# Editing a minibinder against an Azospirillum response regulator

The target is a response regulator from Azospirillum.

Target sequence: MSTVMVVEHDAVLRARMADALRKAGFDVEEVAGGQAALARLNEGVCPALILLGLNLQDPGMNGWEFRAALLQDPDLAHMPVCVVIDAGTEEETAERLCAAGVLRHPVKDAQLVRMAHRCAGHAAPDDDGA

Starting binder sequence: SLERKVYIFEKVFDKIKKAVKKYEKGITLDYKILPPKPKNGNEDLIIFVVDFYNKSTGSKGKLTMTFIDDKLEVVSYNGISEKIKEIIEKVLKQ

The two are predicted to dock like this:
């Protein structure tokens, strides 16, 4: 049973992504901002994958700052992160965040679920009994 | 190199600071580099964060930048007015 942490400030989009992942069998931790996400991780939430919306509008810690904070912490630096970008973000930019995967809005549920299985695959890949 | 990227950023920061302070008196700009201690020559991710603060109004803003293909680019604005965004983007064009 794998937990995906969804870090996204847009409540409608966050809920849609969480719903798609839950339907696919993931537990989901929904977080609206980078500072709150970091606080949950420091409290001991241990997701198999962090799904990060880079357009976070959190004045305390945006998505770029959050990713940098993860990379600086030896306990958190190894967590797989998949970044979700909008039209204003180049894919090459998102790849500089050492991401395990990149998705671009609009993201279809099937794309999201395939990426989650791939990025969290050490814990729960396509578990079809192979 | 990290040293060259920091020099480029600091030149751009100075231009931004001058232009923004000309528009809005009382605003303070400062910056930080993330991660604060690049080590082992690993420079894959270097993020520059510019904090804006107006002591008189309590207004706060944030500009986040990184290098993309050896060019310094903006990757995020938080709490920055449209006019200040325009000023920043004009500076970045020249």

All structures and binding outcomes here come from computational prediction, not measurement.

## 1. Leu34Phe/Asp44Phe/Thr64Val

Editing the binder's first strand, a loop and third strand together made the modelled interaction weaker. Neither this design nor the starting one docked in a reliable position, so contacts could not explain the difference. The starting design remained the current lead.

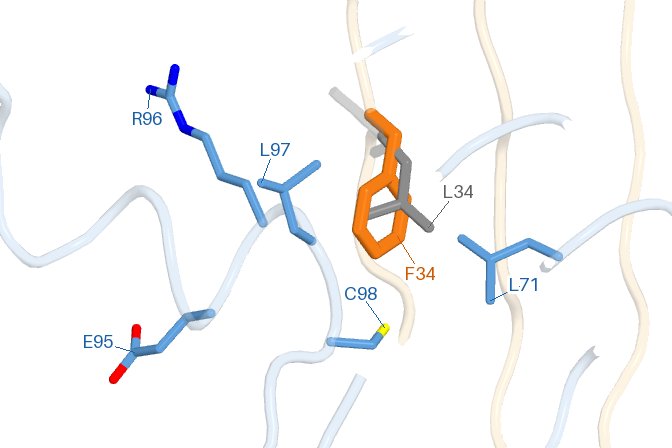
Leu34Phe near the target's Leu71, Arg96 and Leu97, with the old binder laid onto the new pose; old side chains are gray, new ones orange and target residues blue. Only one of the repeated predictions is pictured each time, with dashes for its possible hydrogen bonds; the text counts only contacts that most of the models share.

## 2. Gly61Met

With Gly61Met, in the binder's third strand, the modelled interaction grew stronger. The complex now had a credible pose, although the methionine made no consistent contact with the target. Replacing flexible glycine may have steadied the strand. This design became the current lead.

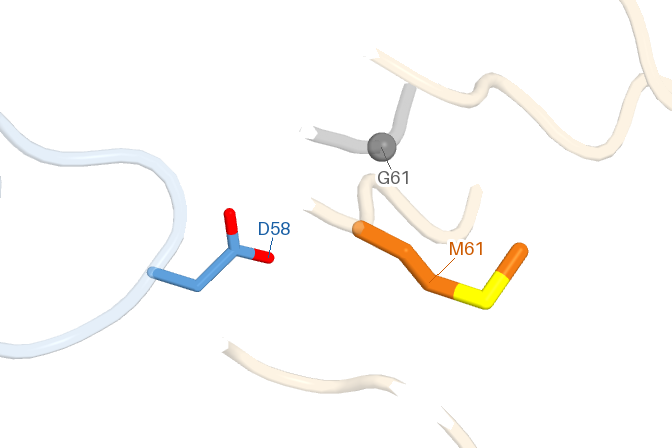
Gly61Met beside the target's Asp58.

## 3. Lys62Arg

Lys62Arg, next along that strand, made the modelled interaction much weaker. The lysine had hydrogen-bonded to the backbone of the target's Gly60 and formed a salt bridge with Glu65 while resting against it. Arginine kept the charge, but the pose became unreliable, suggesting that its broader tip fitted poorly.

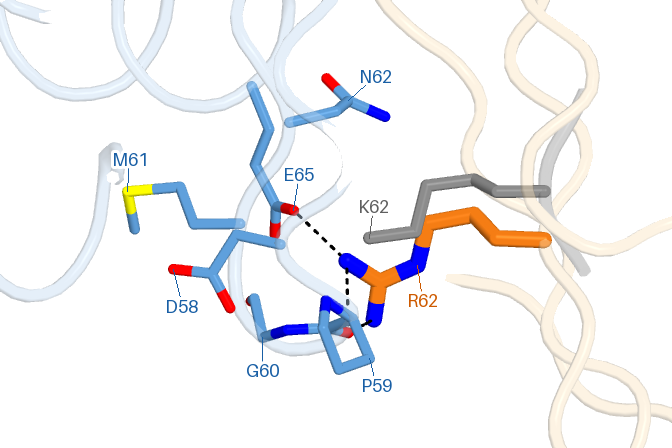
Lys62Arg with the target's Pro59, Gly60, Asn62 and Glu65.

## 4. Ile47Leu/Ile68Leu/Val75Phe

These edits, in the binder's second, third and fourth strands, sharply weakened the modelled interaction. Ile47 had lain against the target's Trp64, Glu65 and Ala68, Ile68 against Arg96, and Val75 against Trp64 and Thr93. No dependable pose remained. Each edit removed a beta-branched side chain, a shape suited to strands, but none could be blamed individually.

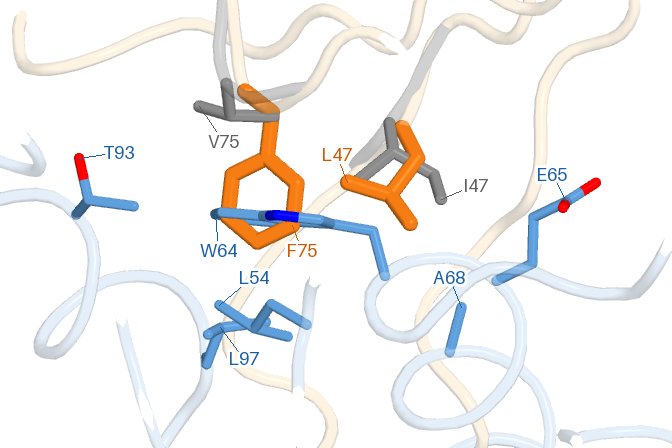
Ile47Leu and Val75Phe laid onto the earlier pose, near the target's Trp64, Ala68 and Thr93.

## 5. Val49Tyr

Val49Tyr left the modelled interaction far weaker. The valine, in the binder's second strand, had rested on the target's Glu65. With tyrosine the docking became uncertain, perhaps because a large ring could not fit there.

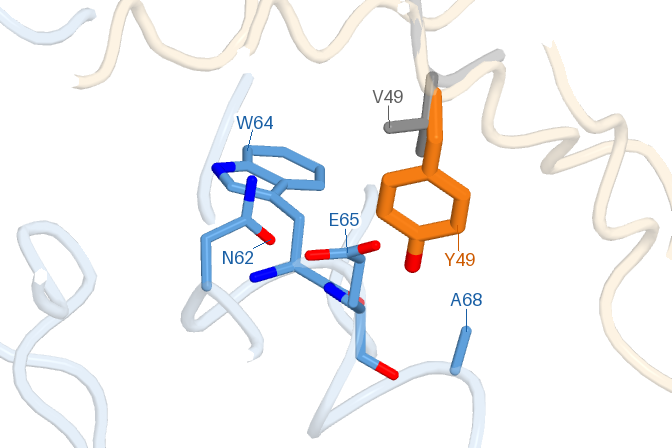
Val49Tyr laid onto the earlier pose, near the target's Trp64 and Glu65.

## 6. Lys60Phe

After Lys60Phe, the modelled interaction was about the same. Neither side chain at this third-strand position engaged the target consistently, which may be why trading a charge for a ring mattered little. The current lead kept its lysine.

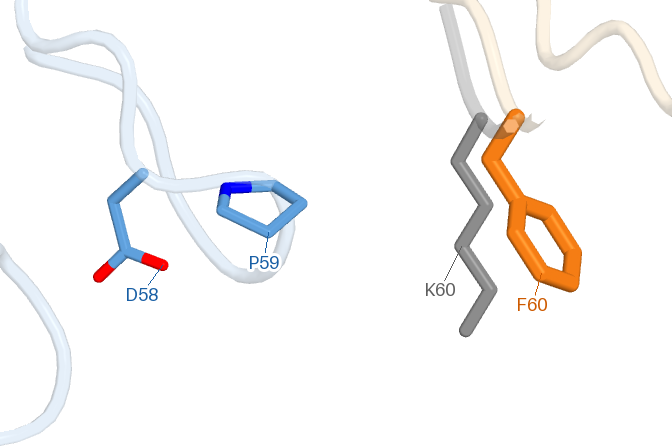
Lys60Phe near the target's Asp58 and Pro59.

## 7. Met61Ala

Shortening the binder's residue 61 with Met61Ala weakened the modelled interaction. Like methionine, alanine had no lasting contact with the target, so the interface offered no explanation. Methionine may support the third strand better than either alanine or glycine, and it stayed.

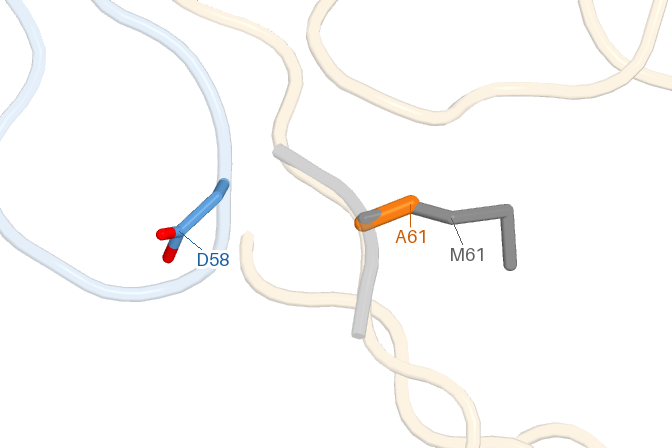
Met61Ala beside the target's Asp58.

## 8. Val75Met

Val75Met gave a weaker modelled interaction. The binder's fourth-strand valine had nestled against the target's Trp64 and Thr93, whereas methionine produced no trustworthy pose. Together with the earlier phenylalanine, this hinted that the spot suited a short, branched side chain.

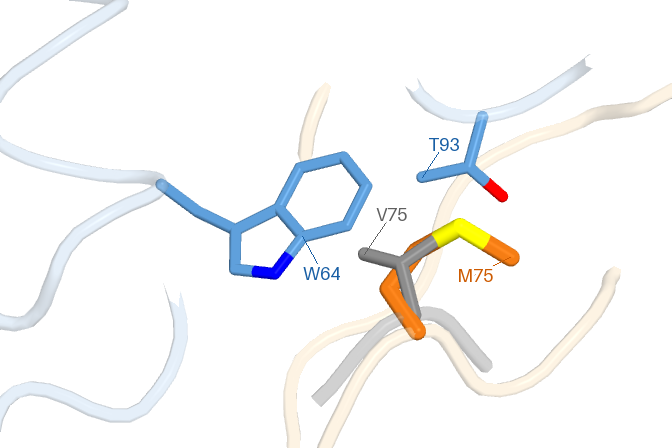
Val75Met with the target's Trp64 and Thr93.

## 9. Leu45Arg

The binder's second strand received Leu45Arg, and the modelled interaction became much weaker. Leucine had sat among the target's Trp64, Ala68, Leu71 and Arg96. Arginine left no reliable pose, plausibly because it brought a flexible, charged side chain into a largely nonpolar patch beside another positive charge.

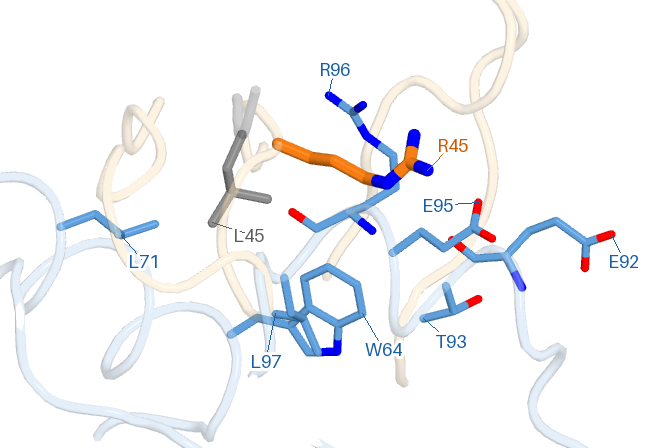
Leu45Arg laid onto the earlier pose, near the target's Trp64, Leu71, Arg96 and Leu97.

## 10. Thr66Gly

Thr66Gly weakened the modelled interaction greatly. The threonine, in the binder's third strand, had leaned on the target's Trp64. Glycine removed that side chain and probably loosened the strand too, and the binder no longer docked convincingly.

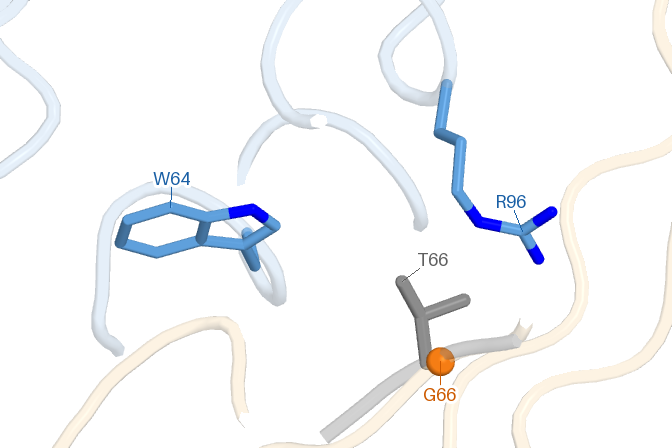
Thr66Gly near the target's Trp64 and Arg96.

## 11. Leu45Met

With Leu45Met, the modelled interaction was weaker. Methionine kept the target's Ala68 and Leu71 and reached Arg67 and Leu97, but gave up Trp64 and Arg96. Elsewhere, the binder's Lys62 and Asn78 lost their hydrogen bonds to the backbones of target Gly60 and Leu56, respectively. Being nonpolar was apparently not enough at this position.

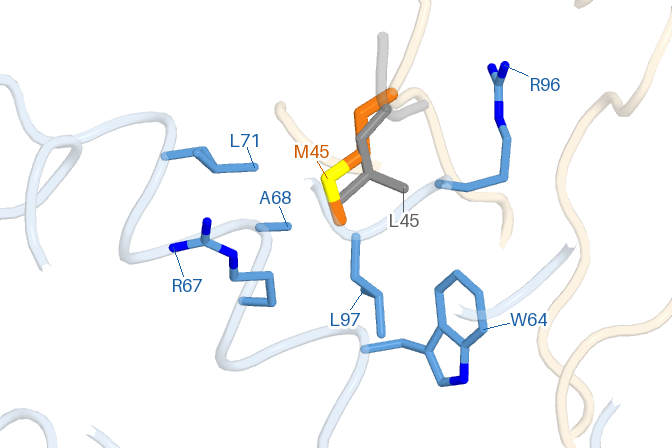
Leu45Met among the target's Trp64, Arg67, Leu71, Arg96 and Leu97.

## 12. Leu45Phe

Leu45Phe made the modelled interaction stronger. The ring retained leucine's contacts with the target's Trp64, Ala68, Leu71 and Arg96 while adding Arg67 and Leu97. A broad, rigid, nonpolar side chain seemed to fill this patch better than leucine, methionine or arginine. The design became the current lead.

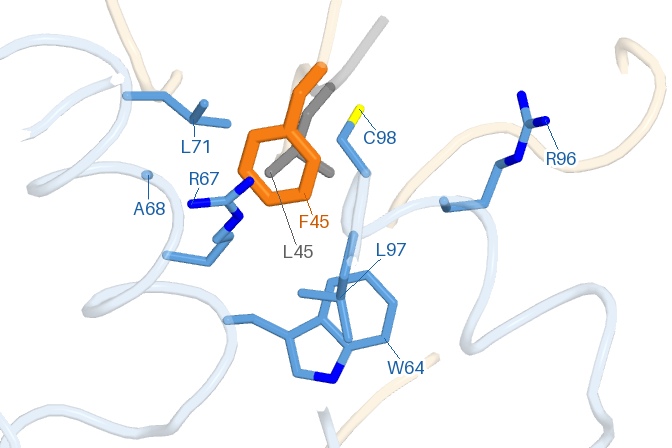
Leu45Phe among the target's Trp64, Arg67, Leu71, Arg96 and Leu97.

## 13. Pro36Ile/Pro38Gln/Gly79Asn

Under these edits the modelled interaction became far stronger, and the pose shifted. In the binder's first strand, Pro36 had touched the target's Gln72, whereas Ile36 lay against Ala68 and Leu71, a natural match for its hydrocarbon side chain. The loop residues Pro38 and Gly79 had made no consistent contact. Gln38 now rested on the target's Arg96 and hydrogen-bonded to it, including to its backbone, while Asn79 only grazed Gln57.

In the new pose, the binder's Phe45 left the target's Arg67, Ala68 and Leu71 and gained Thr93. Binder Leu34 reached target Ala68, and binder Asp51 came close to the similarly charged Glu65. No edit could be credited alone, and all three passed into the current lead.

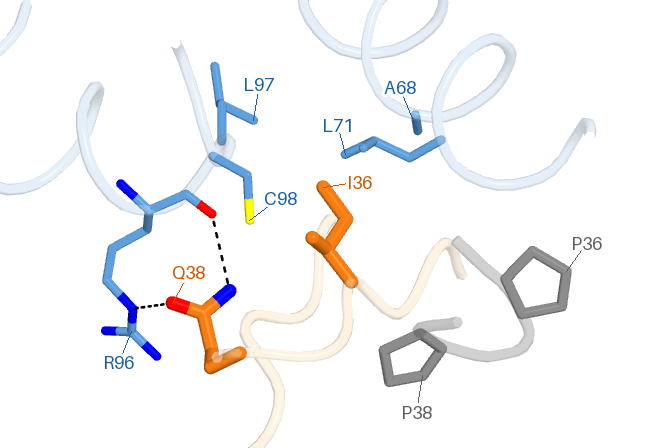
Pro36Ile and Pro38Gln near the target's Ala68, Leu71 and Arg96, with the old binder laid onto the new pose.

## 14. Ser76Asp

Ser76Asp left the modelled interaction essentially unchanged. The serine, in the binder's fourth strand, had only brushed the target's Asn62 and Trp64. Aspartate hydrogen-bonded to Asn55 and Trp64 and pressed against the latter, but the binder's Lys62 lost its hydrogen bond to the backbone of target Pro59. Gain and loss may have cancelled, and serine stayed.

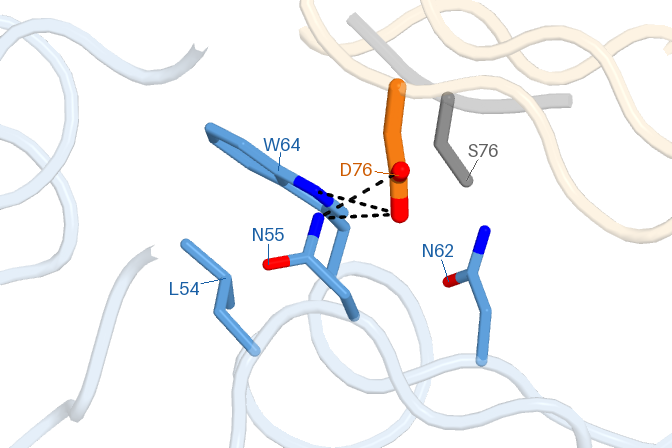
Ser76Asp with the target's Asn55, Asn62 and Trp64.

## 15. Asp44His/Ile47Glu/Val49Arg

This combination yielded a much weaker modelled interaction. The binder's loop residue Asp44 had hardly reached the target's Arg96, but in the second strand Ile47 had rested on Trp64 and Val49 on Glu65. The new design had no reliable pose. Putting charges in place of compact nonpolar side chains was a likely cause, though the edits were not separated.

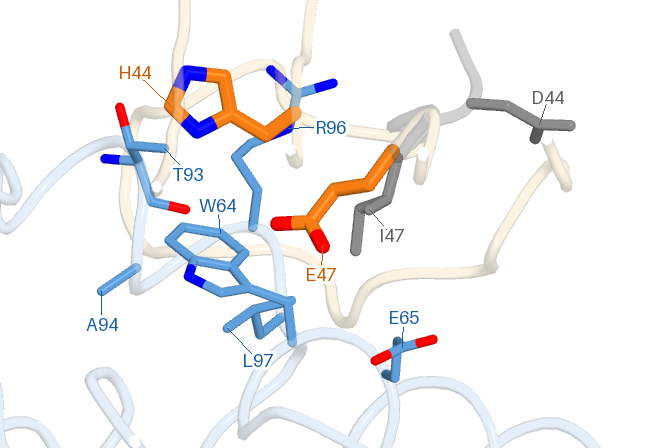
Asp44His and Ile47Glu laid onto the earlier pose, near the target's Trp64, Glu65 and Arg96.

## 16. Glu10Lys/Asn40Glu/Ser76Asp

These edits made little difference to the modelled interaction. Binder positions 10, in the first helix, and 40, in a loop, had no regular target contact before or after. Asp76 again sat against the target's Trp64, this time without the hydrogen bonds, while binder Ile36 lost Ala68 and Phe45 lost Trp64. The current lead stayed as it was.

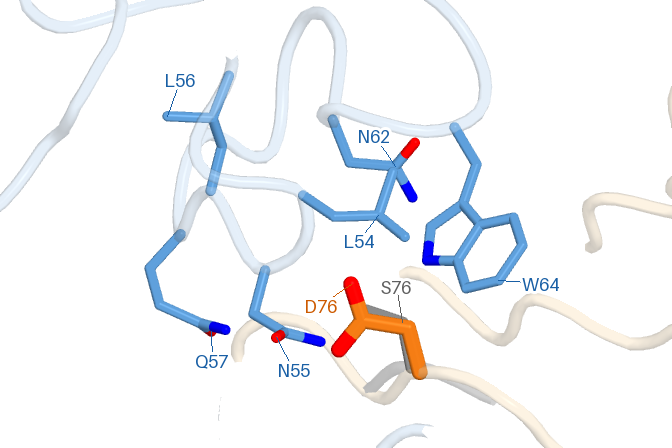
Ser76Asp near the target's Asn55, Asn62 and Trp64.

## 17. Asp14Glu

Following Asp14Glu, the modelled interaction held roughly level. Both acids sat in the binder's first helix, away from the target. The binder's Phe45 lost touch with target Thr93, with no evident consequence, and the edit was not kept.

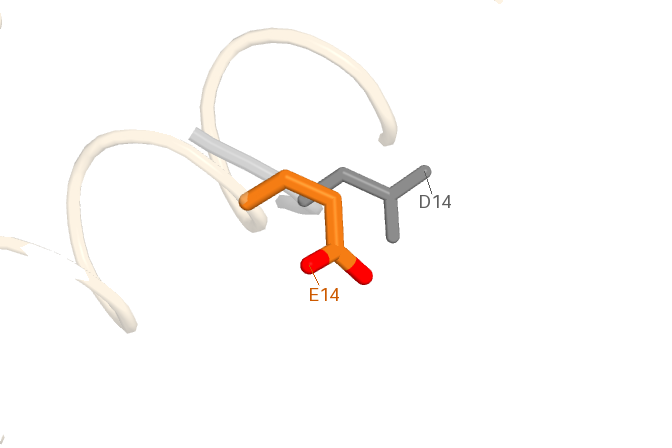
Asp14Glu, with no target residue close enough to be drawn.

## What the predictions favor

Design 13 was the best overall, carrying Pro36Ile/Pro38Gln/Leu45Phe/Gly61Met/Gly79Asn. Its interface was predicted with confidence, and its modelled interaction was far stronger than the starting design's.

Final binder sequence: SLERKVYIFEKVFDKIKKAVKKYEKGITLDYKILPIKQKNGNEDFIIFVVDFYNKSTGSKMKLTMTFIDDKLEVVSYNNISEKIKEIIEKVLKQ

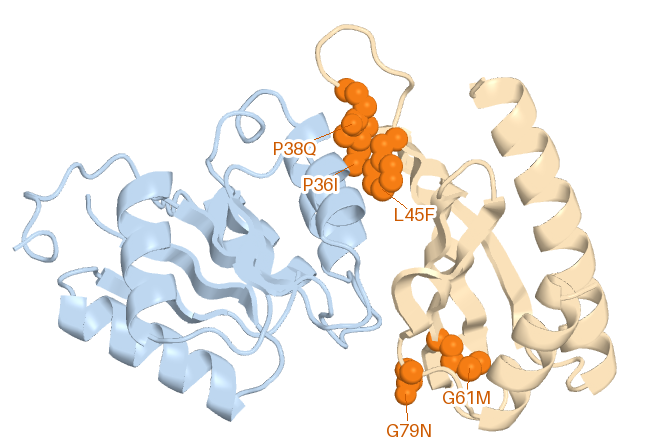
The final complex, with the target pale blue, the binder pale orange and side chains that differ from the start as orange spheres.

The predictions favored a largely nonpolar strand surface laid across the target's helices. Binder position 45 suited an aromatic ring, which ended up against the target's Trp64, Thr93, Arg96 and Leu97. Compact, branched side chains suited its surroundings: the binder's Ile47 and Val75 on Trp64, Val49 on Glu65, Leu34 on Glu65 and Ala68, and Ile36 on Ala68 and Leu71.

Polar partners completed the modelled interface. The binder's Lys32 and Lys62 formed salt bridges with the target's Glu65, and Lys62 also hydrogen-bonded to the backbone of Pro59. Binder Gln38 and the backbone of Glu43 held target Arg96. Binder Thr64 and Asn78 hydrogen-bonded to target Asn62, with Asn78 also reaching the backbone of Leu56. The binder's Asp51 remained near the like charge of Glu65, and no replacement was tried.

The predictions argued against arginine or methionine at binder position 45, larger side chains at 49 and 75, arginine at 62 and, less certainly, a charge at 47. They also disfavored stripping side chains from the third strand, whether Thr66 or Met61, even though that methionine had no consistent contact with the target.